The target was a Sel1 repeat family protein from Vibrio.

Target sequence: MQNLYFLFLVLFVSACSENEKNIAKLSGNSLSNAESVVSTHELYAEANELYEQGRISDAVTKLEVAVERGNEYGRELLGLILLREPSVQNIARGFSLMSDAAQGGLASAQFYLGSCLYDDGCYLPENKTLSAYYLSQAFENGEMGAEMLLGFLDDELGEVKLSPKEFESMLEQYKNNL

Starting minibinder sequence: MKESREELLKLFYNWAVKYGKLKDKKEVVKFLREFAADPKNRKIRGYSEQFLKYVEKMKEVADELEKE

Structure prediction before any mutation:
């Protein structure tokens, strides 16, 4: 017997996403057919399994193809691996891939970057203003743990407000200094 | 961690109340323990090591809350 609260949550998410009904349009014109999309998702799933097995270089090889074909989750995972795995580490590229995934709306990528920028974690220089922005986005997109770190940031910085244009400018400057 | 135990207690309590819509300390203690014990919250790829340190602290904070 299904939990009615889960059914309501699913319905609310679906109704709230009506204003986001262009998600398919955001990816639509870049894809040639449904078979190509399925193949790209299979590459991501295979890479994820390889990474969980500790086969990092093999995972990266598959993720490079998935990213080339436009897989957003592949972009996030490749970014994460390039940030944290010494054998293939590339900080500037890893940040660029992860920030692209975060700008695409992946709450997990937003939370990861917000947490990393909170202090000098993840081999990334600290930037608490960008941290607060990313954590706020992650919280709005369902990452409830993000509010915990926002509480610490509110005590330190006060409320941080950035327009989308100001955020994009700070992000580009941050990238250029990596 | 740079936060004192008292600061962590207040922040975790307030977070649990706000996130979980919880009514009292008994519910907050239960929530913090369940969150910290859930393998999903300890093995989720994408969590920074900083956030995972806070998850590891939640059980200790819940134990302190229960004693008060």
């Amino acid at each position: 017997m299904q939990n009615l609260y889960f059914l309501f949550l699913v319905l609310f998410v679906s109704a709230c996403s009506e204003n986001e009904k262009n998600i398919a349009k955001l990816s639509g014109n870049s894809l040639s057919n449904a078979e190509s999309v399925v193949s790209t998702h299979e590459l991501y799933a295979e890479a994820n399994e390889l990474y969980e097995q500790g086969r990092i270089s093999d995972a990266v090889t598959k993720l490079e193809v998935a990213v080339e074909r436009g897989n957003e989750y592949g972009r996030e995972l490749l970014g994460l691996i390039l940030l944290r795995e010494p054998s293939v580490q590339n900080i500037a590229r890893g940040f660029s891939l992860m920030s692209d995934a975060a700008q695409g709306g992946l709450a997990s990528a937003q939370f990861y970057l917000g947490s990393c920028l909170y202090d000098d974690g993840c081999y990334l220089p600290e930037n608490k203003t960008l941290s607060a922005y990313y954590l706020s986005q992650a919280f709005e997109n369902g990452e409830m743990g993000a509010e915990m770190l926002l509480g610490f940031l509110d005590d330190e910085l006060g409320e941080v407000k950035l327009s989308p244009k100001e955020f994009e400018s700070m992000l580009e400057q941050y990238k250029n200094n990596l | 961690m740079k936060e004192s135990r008292e600061e962590l207690l207040k922040l975790f309590y307030n977070w649990a109340v706000k996130y979980g819509k919880l009514k009292d300390k008994k519910e907050v203690v239960k929530f913090l323990r369940e969150f910290a014990a859930d393998p999903k919250n300890r093995k989720i790829r994408g969590y920074s090591e900083q956030f995972l340190k806070y998850v590891e602290k939640m059980k200790e904070v819940a134990d302190e809350l229960e004693k008060e």

Nothing was measured in the laboratory, and all structures and effects on binding are computed predictions.

The first design carried L11F, in helix 1 of the binder, and scored below the starting sequence. Neither could be placed on the target with confidence, so no contact explained the difference. The starting sequence remained the best design so far.

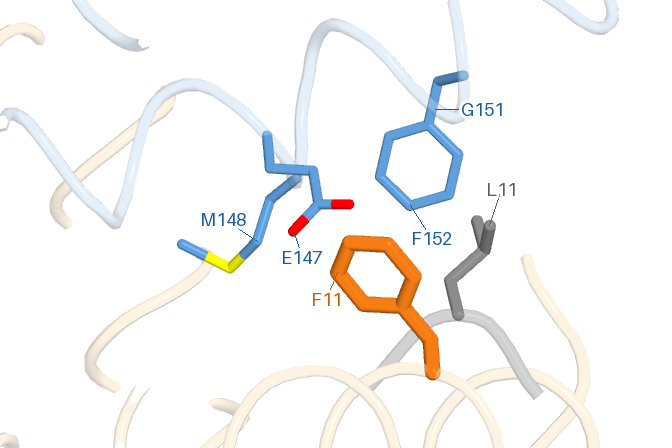
L11F, with the old side chain in gray, the new one in orange, and target residues E147, M148, G151 and F152 in blue. Here and below, any dashes link polar atoms that lie close in one sampled model; the text follows the consensus of the predictions, so the two can differ.

Y19A in helix 1, together with N41F in a loop, greatly increased predicted affinity. The binder now adopted a well-defined pose, in which A19 lay at the edge of contact with target E147 and F41 had no consistent partner. Removing the bulky tyrosine may have let helix 1 approach the target, but the effects of the two mutations could not be separated. Both were carried forward.

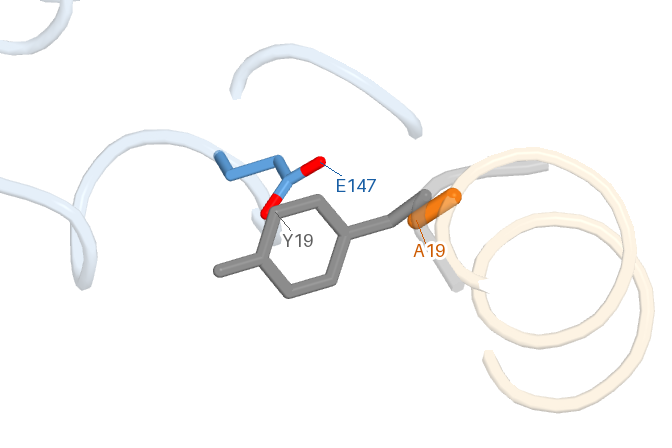
Binder mutation Y19A beside target E147.

With the loop mutation K40F added, the design scored far below the best design so far. K40 had only grazed target M144 and G145, yet with phenylalanine in its place the pose became uncertain. Such slight contacts did not account for so large a loss, and the lysine was kept.

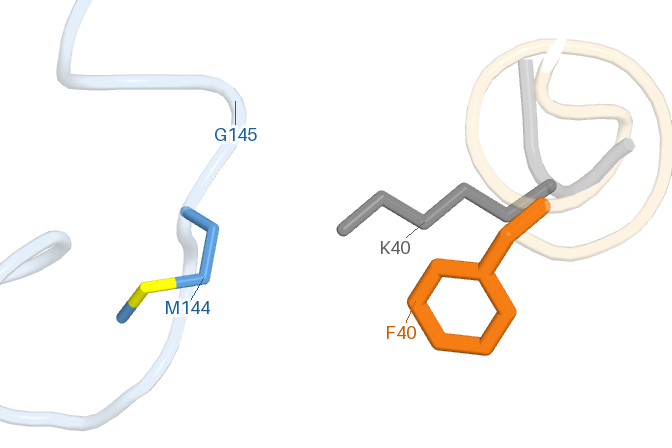
Binder mutation K40F with target M144 and G145.

Combining R45K in a loop with F51L in helix 3 sharply decreased predicted affinity. R45 had formed a hydrogen bond to target N48 and rested against target Y51, L77 and L80, while binder F51 had lain against target F111, G145 and M148. The variant had no reliable pose. Lysine preserves charge and leucine preserves hydrophobicity, so the missing feature may have been the broad guanidinium group, the aromatic ring, or both. Neither mutation was retained.

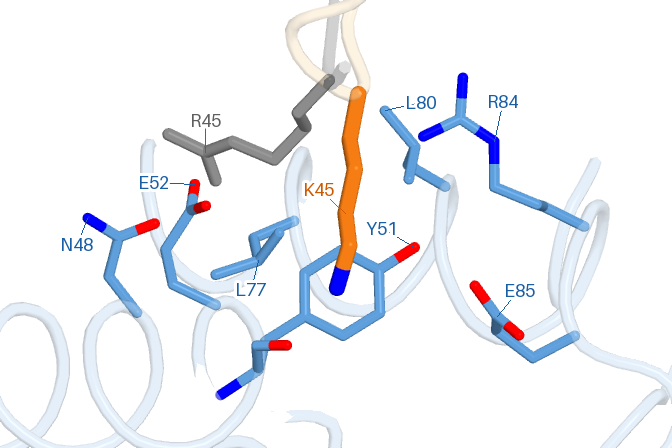
Binder mutation R45K among target N48, Y51, E52, L77, L80, R84 and E85.

E3H, in the loop near the binder's N terminus, increased predicted affinity. The glutamate had made a hydrogen bond to target Y118; histidine preserved it, packed against that tyrosine and added a hydrogen bond to target E156. A ring able to donate hydrogen bonds probably suited this acidic neighborhood better than another carboxylate. Elsewhere, binder N14 gained a hydrogen bond to target D155, and binder Y54 gained both packing and a hydrogen bond with target D119. Binder K2 stopped packing against D119, and binder S48 lost its hydrogen bond to target S115. This became the best design so far.

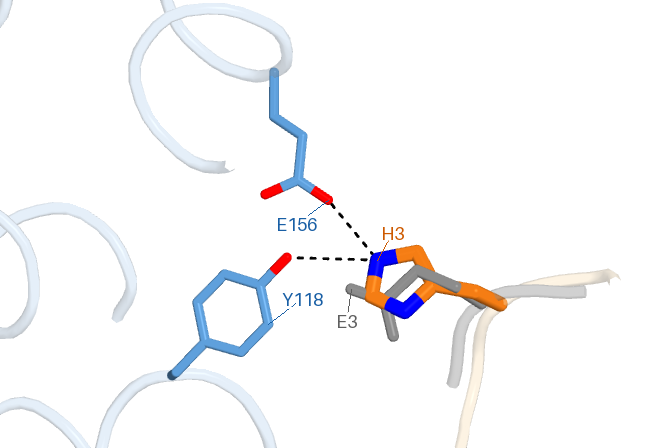
Binder mutation E3H with target Y118 and E156.

A design pairing L11A in helix 1 with Y54L in helix 3 scored far below its parent. L11 had contacted target F152, D155 and E156, but alanine reached only F152. Y54 had spanned target Y118, D119, M148, L149 and F152, whereas leucine touched only M148 and could not supply the hydrogen bond to D119. The pose shifted, and despite some new packing by binder H3, W15 and K18, it lost the salt bridges from K2 to target D120 and E126 and the bond from H3 to target E156. The smaller side chains seemed to leave this surface poorly covered, and both were discarded.

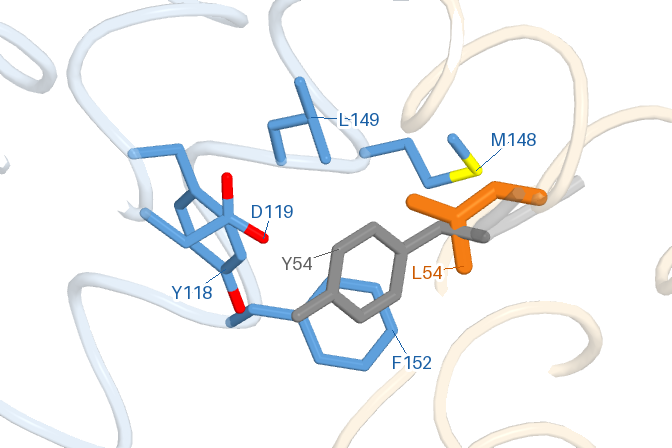
Binder mutation Y54L with target Y118, D119, M148, L149 and F152.

When R45N was combined with M58Q in helix 3, predicted affinity fell steeply. In the best design so far, R45 had a hydrogen bond to target N48, a salt bridge to E52 and packing against target Y51 and L77, and binder M58 lay against target M148. No dependable pose remained after the mutations. Asparagine lacks the reach and charge of arginine, and glutamine is more polar than methionine, so either could have been responsible. The pair was dropped.

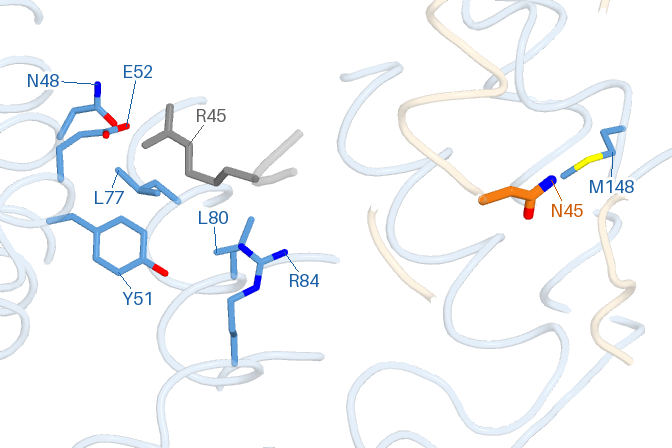
Binder mutation R45N with target residues including N48, Y51, E52 and L77.

The loop mutation L22V left predicted affinity essentially unchanged. Neither side chain had a persistent contact with the target, consistent with a position outside the interface. Leucine stayed.

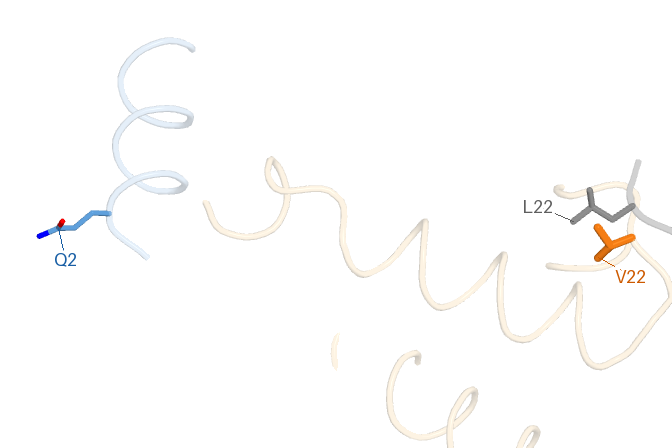
Binder mutation L22V with target Q2.

I44Y in a loop and Y54H in helix 3 together scored below the best design so far. Position 44 merely exchanged a glancing contact with target R84 for one with S108. H54 still packed against target Y118, M148, L149 and F152, but lost the packing and hydrogen bond with D119. The shorter reach of histidine was a plausible cause, although it was not tested alone. A new backbone hydrogen bond between binder R45 and target R84 did not compensate, and the design was set aside.

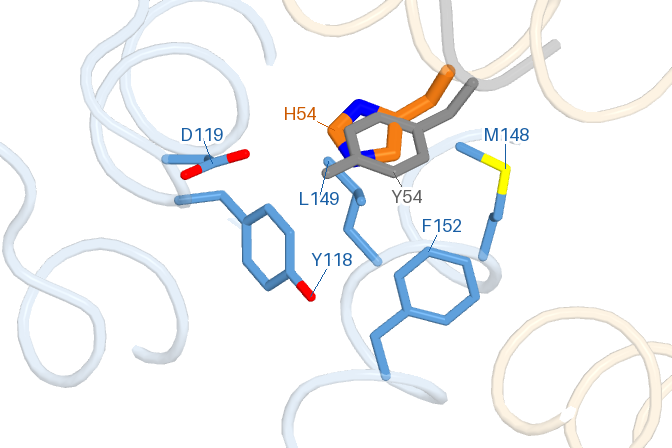
Binder mutation Y54H with target Y118, D119, M148, L149 and F152.

F51V on its own decreased predicted affinity and was not kept. Where phenylalanine had covered target F111, G145 and M148, valine met only F111, suggesting that a short, branched side chain could not fill the site. Binder S48 regained its hydrogen bond to target S115, but R45 lost its bond to target N48 and Q50 lost contact with target G121.

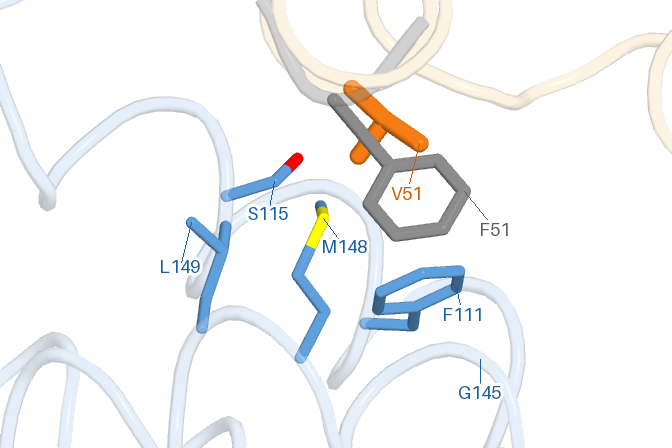
Binder mutation F51V with target F111, S115, G145, M148 and L149.

The next design, with the loop mutations L22M and Y47F, scored below the best design so far. Residue 22 still had no lasting target contact, and F47 lay against target F111 as the tyrosine had, so the local contacts offered no explanation. Farther away, R45 lost its salt bridge to target E52 and Y54 its packing on target D119, while A19 settled against target E147 and S48 bonded to target S115. Neither mutation was carried forward.

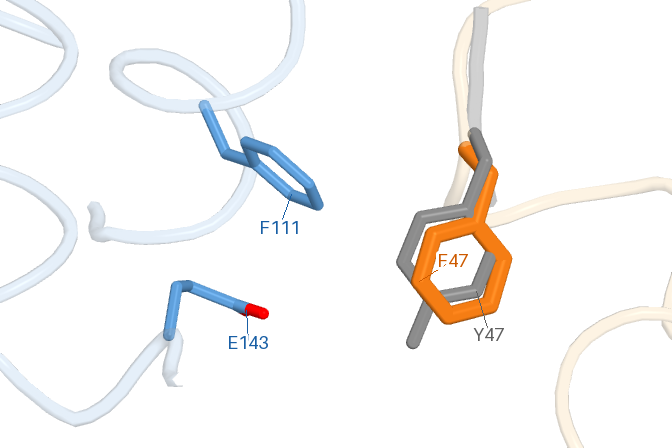
Binder mutation Y47F with target F111 and E143.

Introducing F31Y in helix 2 and M58W in helix 3 produced a large decrease in predicted affinity. F31 had made no regular contact with the target, M58 had touched target M148, and the variant could no longer be positioned reliably. Tryptophan may have crowded the interface, or the added hydroxyl at position 31 may have disturbed the binder's own packing. Both were rejected.

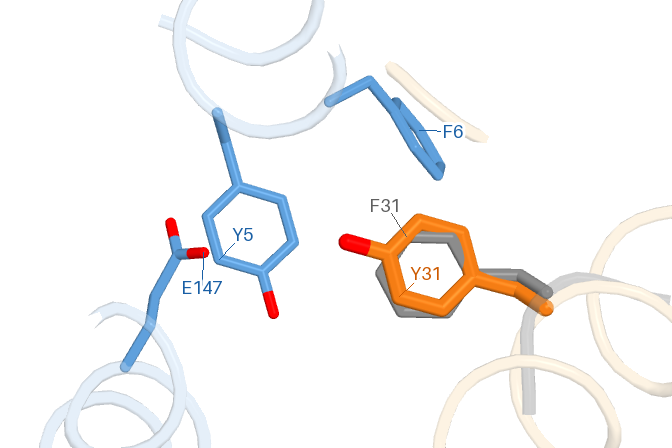
Binder mutation F31Y with target Y5, F6 and E147.

With Q50L and F51Y, adjacent in helix 3, the design scored above the best design so far. L50 kept the glutamine's contact with target G121 and also reached D119. Binder Y51 retained the contacts with target F111, G145 and M148, added S115 and L149, and formed a hydrogen bond to the backbone of G145. Packing against target D119 was also regained by binder K2 and lost by Y54. Tyrosine appeared to fill the site while adding a polar anchor, although the gain could not be assigned to either mutation alone. Both were adopted.

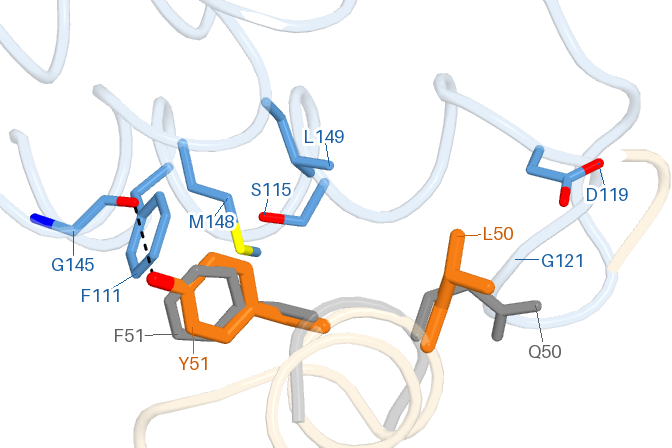
Binder mutations Q50L and F51Y with target F111, S115, D119, G121, G145, M148 and L149.

S48L, in the loop before helix 3, strongly decreased predicted affinity. Serine had rested against target Y112, whereas leucine found no stable partner. Binder Y47 took up contact with Y112, and L50 moved from target D119 and G121 to S115. The larger side chain may not have fitted where serine sat, forcing its neighbors to rearrange. Serine was retained.

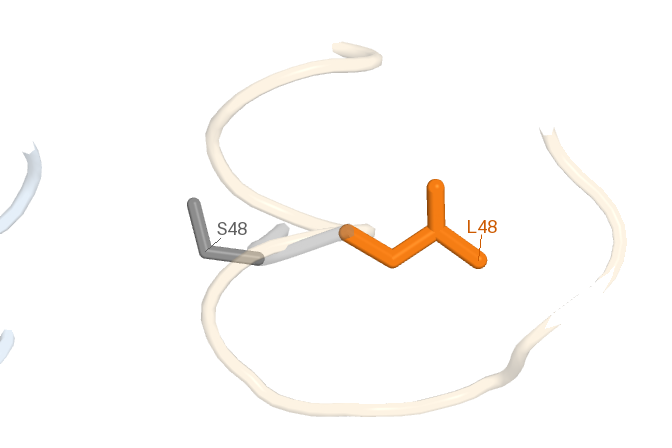
Binder mutation S48L, with no target residue near enough to be drawn.

A design with L50F and Y51L scored far below the best design so far. F50 touched target G121 but no longer D119, and L51 kept only target F111, losing the rest of the tyrosine's packing and its backbone hydrogen bond. Binder Y47 gained a hydrogen bond to target E143, while K2 lost its salt bridge to target D120. The resemblance to F51V pointed to the missing ring, though L50F may have contributed. The pair was not kept.

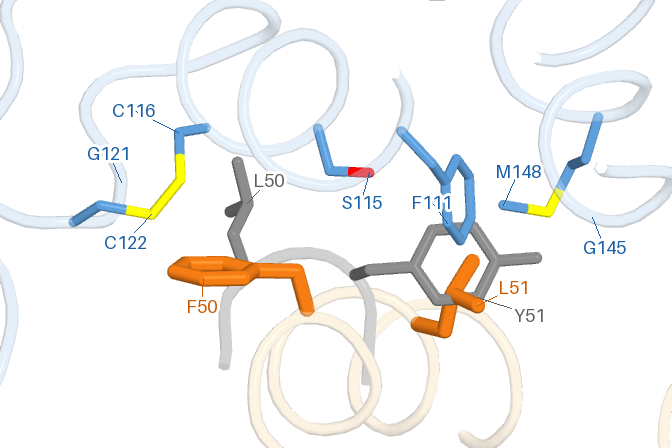
Binder mutations L50F and Y51L with target F111, S115, C116, G121, C122, G145 and M148.

The best design overall therefore carried E3H, Y19A, N41F, Q50L and F51Y. It scored far above the starting sequence and had a confidently predicted interface.

Final sequence: MKHSREELLKLFYNWAVKAGKLKDKKEVVKFLREFAADPKFRKIRGYSELYLKYVEKMKEVADELEKE

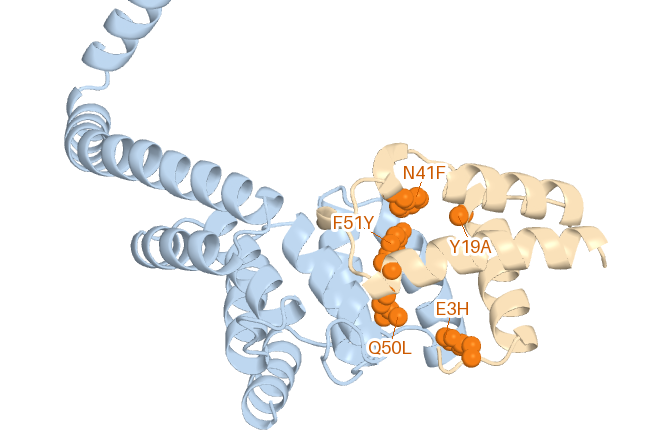
The whole final complex, with the target in pale blue, the binder in pale orange and the side chains that differ from the start as orange spheres.

Taken together, the predictions favored a binder that covered the target's hydrophobic surface at F111, M148, L149 and F152 with large side chains: L11, F12 and W15 from helix 1, Y47 from a loop, and Y51 and Y54 from helix 3. Tyrosine appeared well suited to positions 51 and 54, combining ring packing with hydrogen bonds to the target's G145 backbone and D119, respectively, while binder L50 packed alongside. Around this center, the acidic target residues were met by positive charges or hydrogen-bond donors, with binder K2 paired to D120 and E126, H3 to E156, N14 to D155 and K18 to D154. The long arginine at binder position 45 reached target Y44 and N48, and a defined pose first appeared with alanine at 19 and phenylalanine at 41 together.

Single mutations indicated that the predictions disfavored glutamate at binder position 3, phenylalanine at 11 or 40, leucine in place of the small S48, and valine in place of the ring at 51. Shortening R45 or Y54 and replacing M58 also appeared unfavorable, although that evidence came only from paired mutations.